Student: How does a binder grip a helical surface that mixes greasy side chains with amides and charges of both signs? The target is a flagellar motor switch protein FliG C-terminal domain-containing protein from Nostocales.

Its sequence: MVDSELLIGLSLDELGALAESALSPKNQKALDDLLIKNSANLLSNEETETLDTILAQVDQINIIKTRARYTLNIFQNKQQIA

The starting 76-residue minibinder: EEEEEEEEEEEEKEERLLKSLNRLLELFREAVKASGQKDPDLVREFINFVDIILERYPTSTATKVAKSFIEEILSQ

Here is the predicted structure of the unmutated complex.
Amino acid sequence: MVDSELLIGLSLDELGALAESALSPKNQKALDDLLIKNSANLLSNEETETLDTILAQVDQINIIKTRARYTLNIFQNKQQIA
Amino acid sequence: EEEEEEEEEEEEKEERLLKSLNRLLELFREAVKASGQKDPDLVREFINFVDIILERYPTSTATKVAKSFIEEILSQ
């Protein structure tokens, strides 16, 4: 049980919106372009910092969307039982 | 003069992402226990995240963690 991971105090609509979190189209394109350059060993130091910034955003997005879906599943189970 | 400090910062960034993979796996296990099923959209997104990490950090450590994570996510 990971009760500390529940997103307490959010409505079902707010949880649904978080579950659909994603990078902006601009940042998704930047990520794709930077990964291609990374695989070719062509990144500058500045481009590497940008890639790492975007990876931190992907990390945060994955965590929050998983927490939101976990929280929704908990609420859904309570409704089904009741 | 030593530039190894920049490589140690790189390793710390890698370690943080790998810790996040482990946290995501724990949450995934709890979500499956709560719902009785694996969310296929989350599985796809986790595999994509692993692929991105391995492209950024093609180290032996990242490869071992990624293989364990994928095996767990895909196991039946």

Tutor: It must cover the nonpolar patches without stranding polar groups. All structures and binding outcomes here are computational predictions, not measurements. Each step mutates the parent, the best design so far.

Student: Binder Leu24, in helix 1, rests against target Asn62 and Ile63. How would Leu24Asn change engagement?

Tutor: It weakens predicted engagement. Asparagine hydrogen-bonds to target Asp59, but that apparently fails to repay the lost packing.

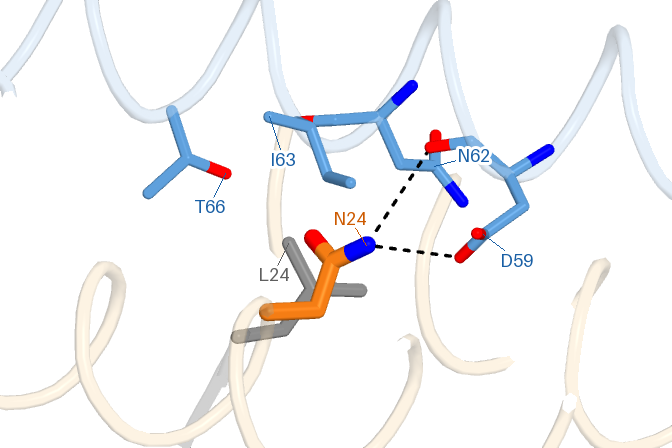
Leu24Asn near target Asp59, Asn62, Ile63 and Thr66, with the old side chain gray, the new orange and target residues blue. In every panel, a dashed line is a polar contact in that particular model; some don't hold up in repeat predictions, and the text doesn't count them.

Student: Binder Glu30, also in helix 1, lies against target Val2 and Tyr70. Does binding go down after Glu30Trp?

Tutor: Yes, predicted binding drops sharply. No reliable bound arrangement emerges, so it is only a guess that the indole is too bulky.

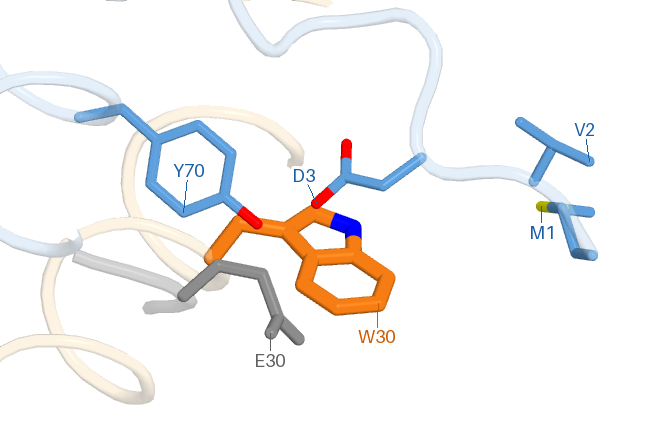
Glu30Trp with target Met1, Val2, Asp3 and Tyr70.

Student: In binder helix 2, Phe46 contacts target Thr66. Rate Phe46Ala as positive, negative or null for affinity.

Tutor: Strongly negative, by prediction, and the binder's placement becomes uncertain. Removing the ring probably leaves a hollow at the interface.

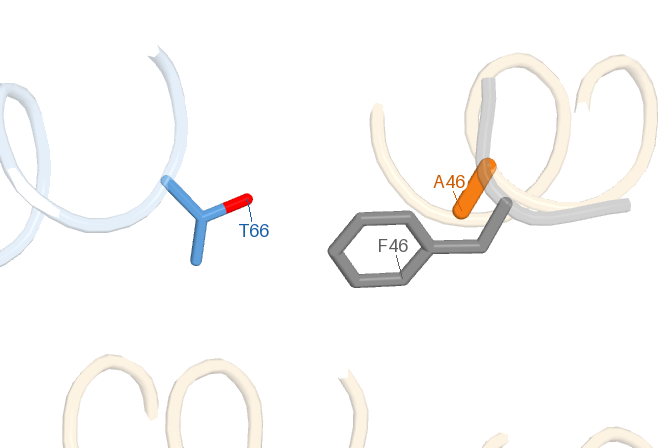
Phe46Ala laid onto the parent's pose, beside target Thr66.

Student: Ser20, in binder helix 1, hydrogen-bonds to target Asp59. Does Ser20Asn favour binding or disfavour it?

Tutor: It heavily disfavours modelled binding. Asparagine keeps a hydrogen bond to that aspartate and also presses against it, so the contacts don't explain the loss.

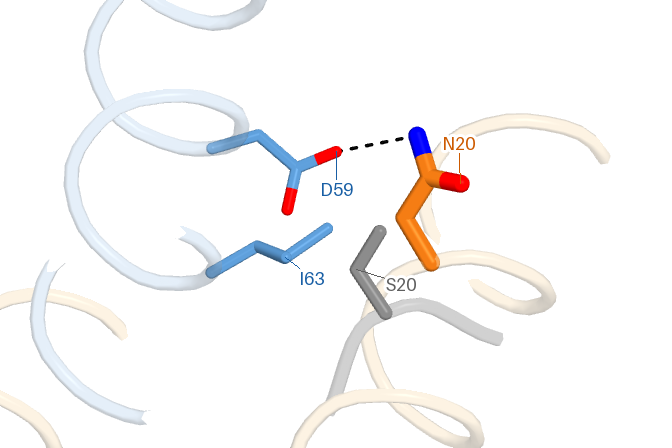
Ser20Asn with target Asp59 and Ile63.

Student: Ala34, late in binder helix 1, makes a backbone hydrogen bond to target Asn77. Tell me whether Ala34Val affects binding.

Tutor: It seems to: predicted binding improves greatly, and this becomes the parent. Valine keeps the bond and reaches target Asn73 and Ile74, plausibly covering surface that alanine leaves open. Elsewhere, binder Glu26 meets target Val2, binder Glu30 hydrogen-bonds to the backbone of target Met1, and binder Asp41 pairs with target Arg69, while binder Ser35 eases off target Asn73.

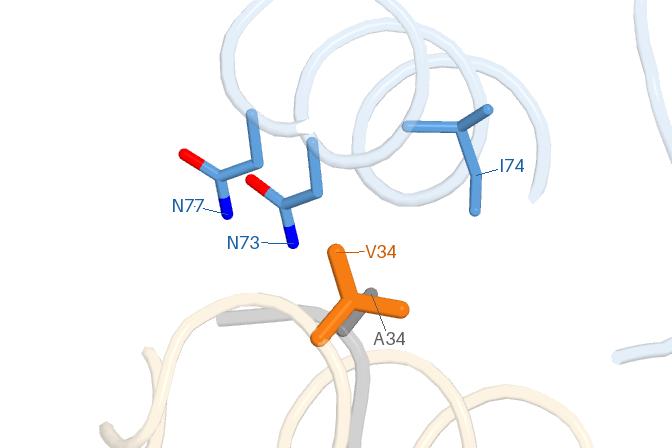
Ala34Val with target Asn73, Ile74 and Asn77.

Student: The neighbouring binder Ser35 now only grazes target Asn73 and Asn77. True or false: Ser35Ala changes binding very little.

Tutor: False; computed binding deteriorates badly, with no dependable pose. Such faint contacts don't explain that, though the hydroxyl might stabilize the helix's end.

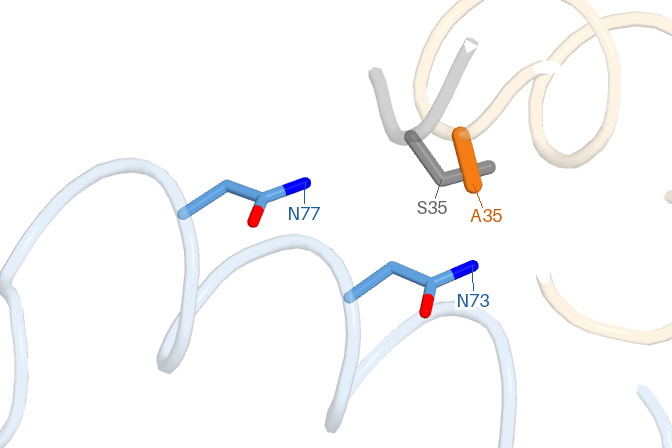
Ser35Ala laid onto the parent's pose, beside target Asn73 and Asn77.

Student: Binder Val34 touches target Asn73 and Ile74, its backbone bonding to Asn77. How would Val34Glu change engagement?

Tutor: It greatly weakens predicted engagement, and the complex becomes uncertain. A carboxylate is probably costly to strip of water beside the target's isoleucine.

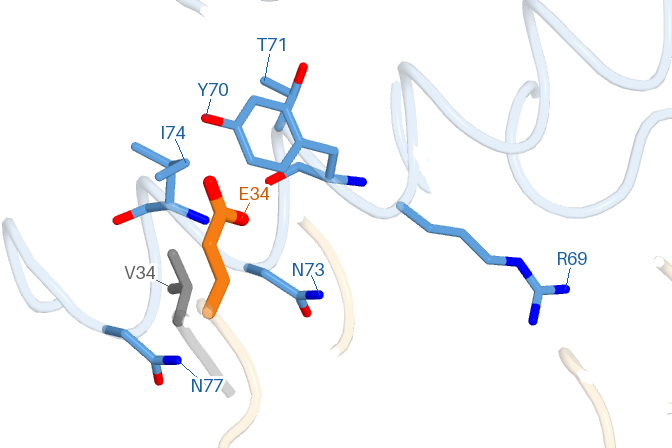
Val34Glu laid onto the parent's pose, near target Tyr70, Asn73, Ile74 and Asn77.

Student: Binder Leu24 now sits against target Asn62, Ile63 and Thr66. Does binding fall after Leu24Ile?

Tutor: Yes, it is predicted to fall steeply. Of those partners, isoleucine keeps only Ile63, and binder Leu17, Glu26 and Val34 lose contact with target Asp59, Val2 and Asn73, respectively. Branching nearer the backbone may fit poorly here.

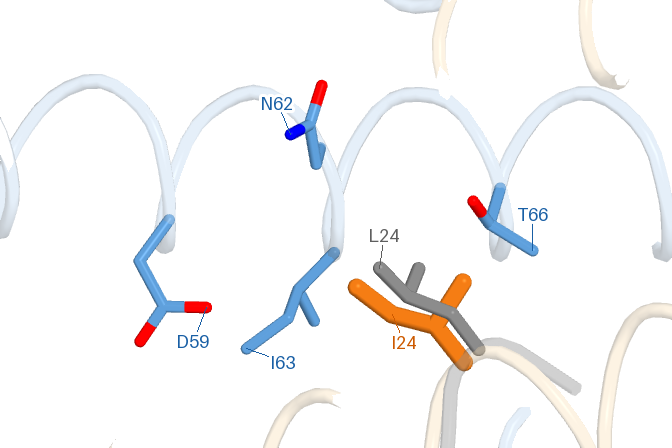
Leu24Ile with target Asp59, Asn62, Ile63 and Thr66.

Student: Ala31, in binder helix 1, just brushes target Tyr70 and Asn73. Is Ala31Ser positive, negative or null for affinity?

Tutor: Positive, the prediction says, so Ser31 joins Val34 in the parent. Serine hydrogen-bonds to target Asn73, probably satisfying that amide with little added bulk.

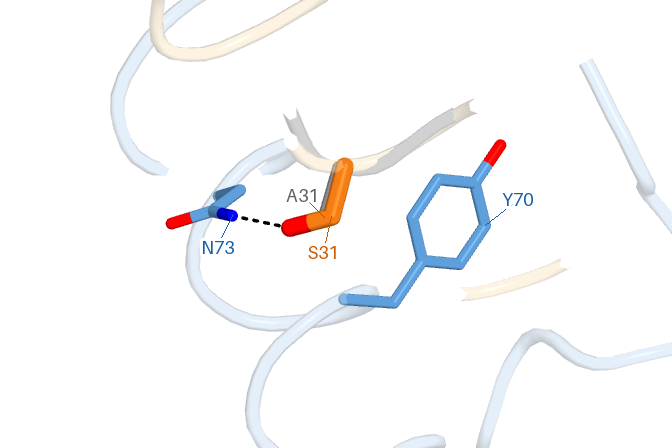
Ala31Ser with target Tyr70 and Asn73.

Student: Val43, in binder helix 2, has no lasting contact with the target. Does Val43Ala favour binding or disfavour it?

Tutor: It disfavours predicted binding. Alanine has no regular partner on the target either, so any explanation is indirect: valine may support the binder's own fold.

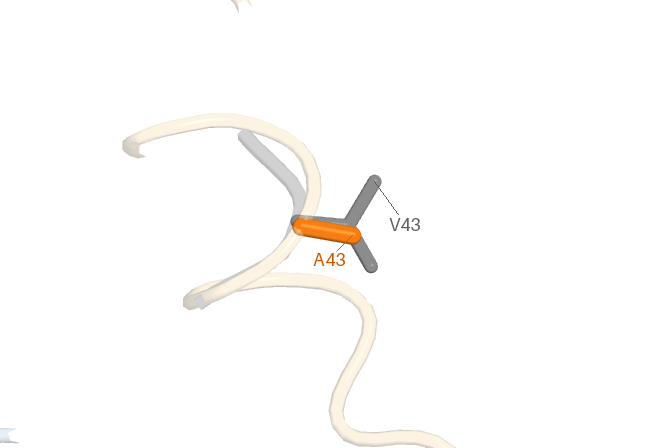
Val43Ala, with no target residue close enough to draw.

Student: Binder Phe46 still leans on target Thr66. Tell me whether Phe46Leu affects binding.

Tutor: It seems to: modelled binding weakens. Leucine fails to hold that contact. Since alanine also loses, this position appears to need the ring's size and reach.

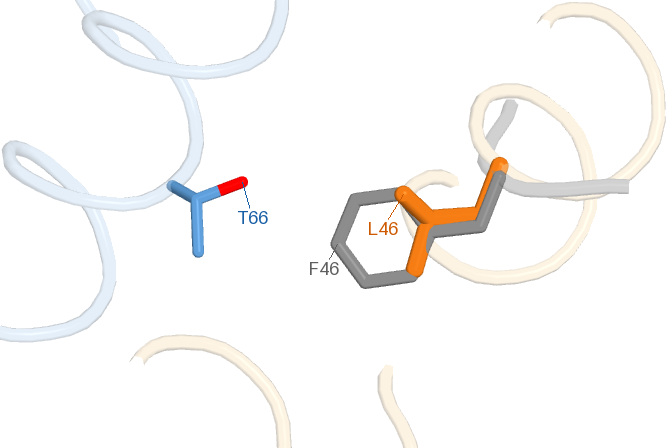
Phe46Leu with target Thr66.

Student: Binder Leu24 still meets target Asn62, Ile63 and Thr66. True or false: in the present parent, Leu24Asn changes binding very little.

Tutor: False; predicted binding deteriorates sharply. Asparagine merely skims those residues and target Asp59. Distant contacts go too, including binder Glu26 with target Val2. A polar amide seems a poor substitute for leucine's hydrocarbon.

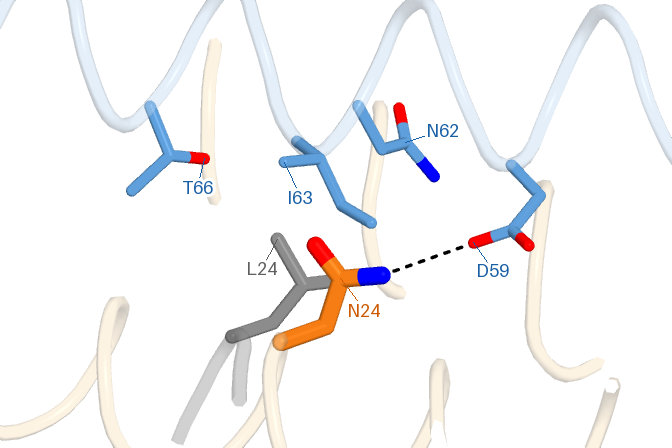
Leu24Asn with target Asp59, Asn62, Ile63 and Thr66.

Student: Tyr57, in a binder loop, scarcely reaches target Asp52. How would Tyr57Phe change engagement?

Tutor: It weakens computed engagement. Phenylalanine makes no consistent target contact. The hydroxyl may suit these polar surroundings, but so faint a contact settles little.

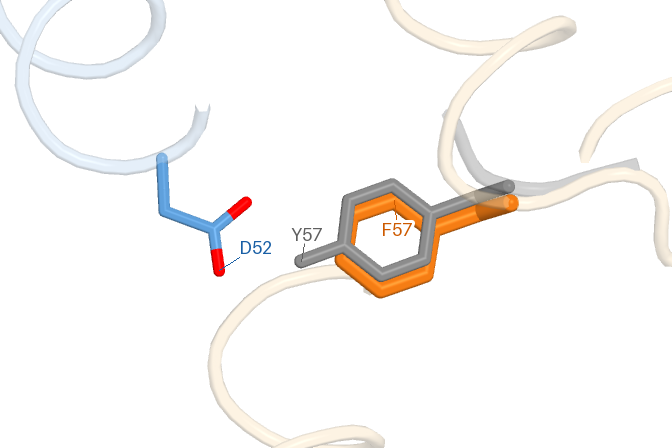
Tyr57Phe with target Asp52.

Student: Leu27, in binder helix 1, nestles among target Glu5, Thr66 and Tyr70. Does binding go down after Leu27Asn?

Tutor: Yes, a large drop is predicted, with no trustworthy pose. Leucine probably fills a sheltered space where an amide would lack hydrogen-bond partners.

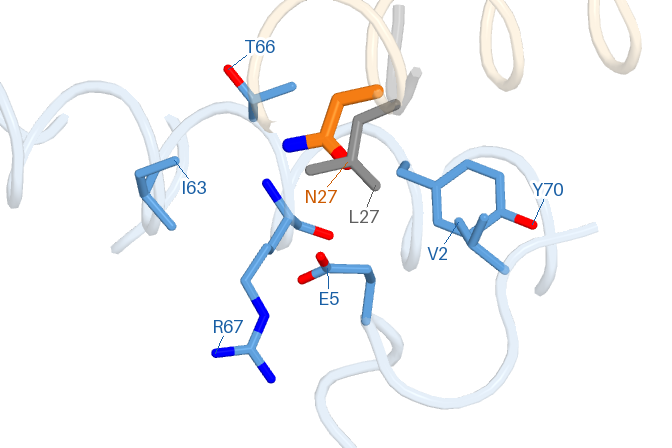
Leu27Asn laid onto the parent's pose, near target Glu5, Thr66, Arg67 and Tyr70.

Student: Return to binder Leu24, against target Asn62, Ile63 and Thr66. Rate Leu24Ile for affinity now that binder Ser31 is present.

Tutor: Strongly negative, by prediction. Isoleucine keeps those partners this time, and binder Leu27 and Phe49 gain target Arg67 and Asn62, respectively. However, binder Glu26 loses target Val2, binder Phe46 loses target Thr66, and binder Glu55 loses its bond to the backbone of target Ser39. In both parents, the altered branching may shift how the binder sits.

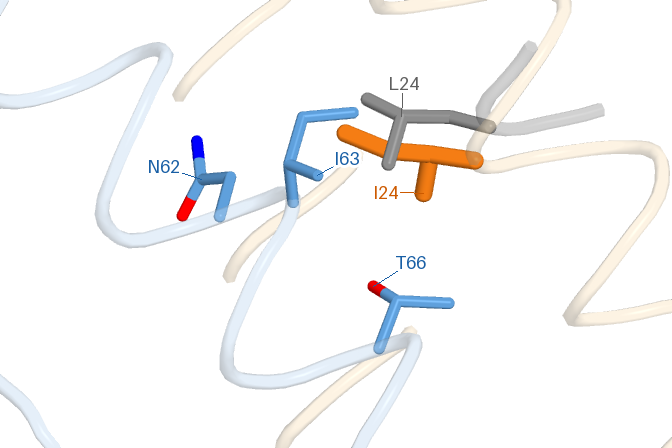
Leu24Ile with target Asn62, Ile63 and Thr66.

Student: Glu45, in binder helix 2, forms a salt bridge with target Lys65. Does Glu45Leu favour binding or disfavour it?

Tutor: It strongly disfavours expected binding, leaving the pose unresolved. Leucine cannot offset the lysine's charge, which is a likely cause.

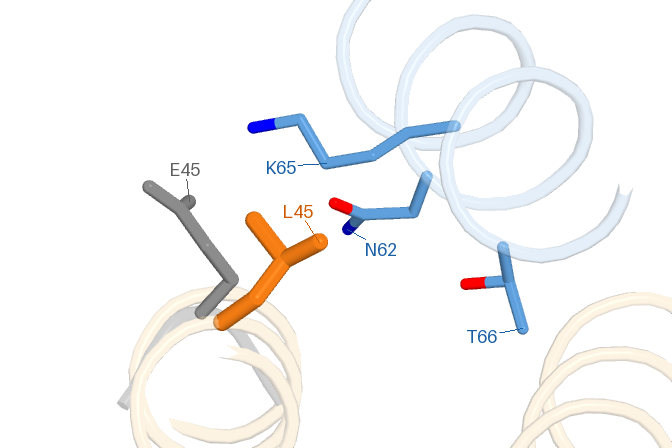
Glu45Leu laid onto the parent's pose, beside target Asn62, Lys65 and Thr66.

Student: Lys13, in binder helix 1, lies against target Asp52 and forms a salt bridge with it. Tell me whether Lys13Ala affects binding.

Tutor: It seems to: predicted binding weakens greatly. Alanine has no stable hold on the target. Binder Tyr57 gains a hydrogen bond to target Asp52, but a neutral hydroxyl apparently cannot replace the charge.

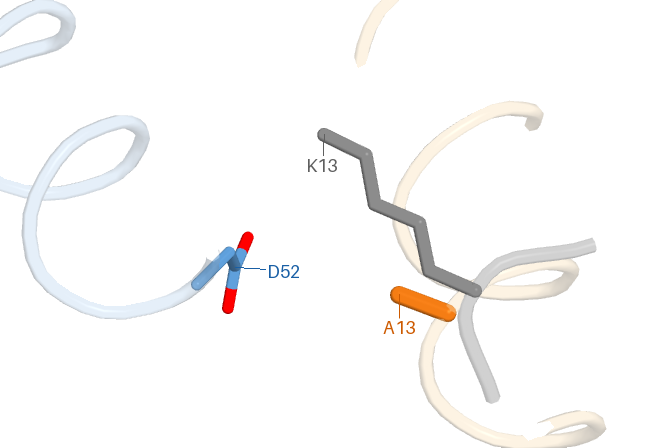
Lys13Ala with target Asp52.

Student: Which design comes out best overall?

Tutor: The one carrying Ala34Val and Ala31Ser. It is predicted to bind far better than the start, and its interface is modelled with confidence.

Its sequence: EEEEEEEEEEEEKEERLLKSLNRLLELFRESVKVSGQKDPDLVREFINFVDIILERYPTSTATKVAKSFIEEILSQ

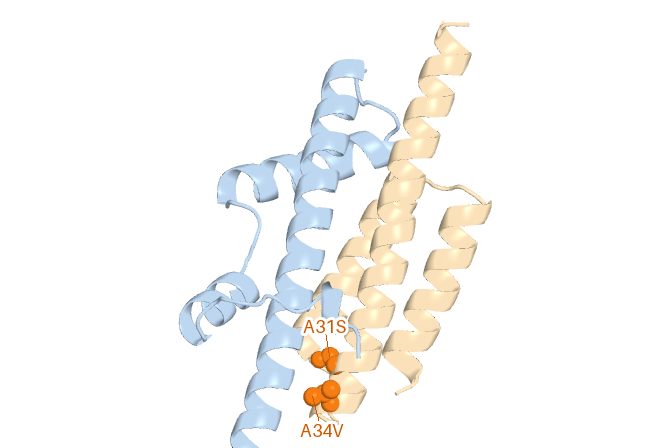
The final complex, with the target pale blue, the binder pale orange and the side chains from Ala31Ser and Ala34Val as orange spheres.

Student: So what does this target want from a binder?

Tutor: The predictions favour a closely fitted nonpolar centre, with binder Leu24, Leu27 and Phe46 gathered around target Thr66. Toward the end of helix 1, they favour a small hydroxyl at binder position 31 for target Asn73, and a compact hydrophobic side chain at position 34 for target Ile74.

They also favour complementary charges: binder Lys13 for target Asp52, and binder Glu45 for target Lys65. Binder Ser20 and Glu30 are worth keeping, as are Ser35, Val43 and Tyr57 despite little or no target contact. Binder Phe49 and Ile52 cover a greasy patch around target Leu55, though no step tests them.

The predictions argue against shrinking Phe46, making the central leucines polar, rebranching Leu24, adding bulk at binder positions 20 or 30, placing a carboxylate at 34, or removing either tested salt bridge.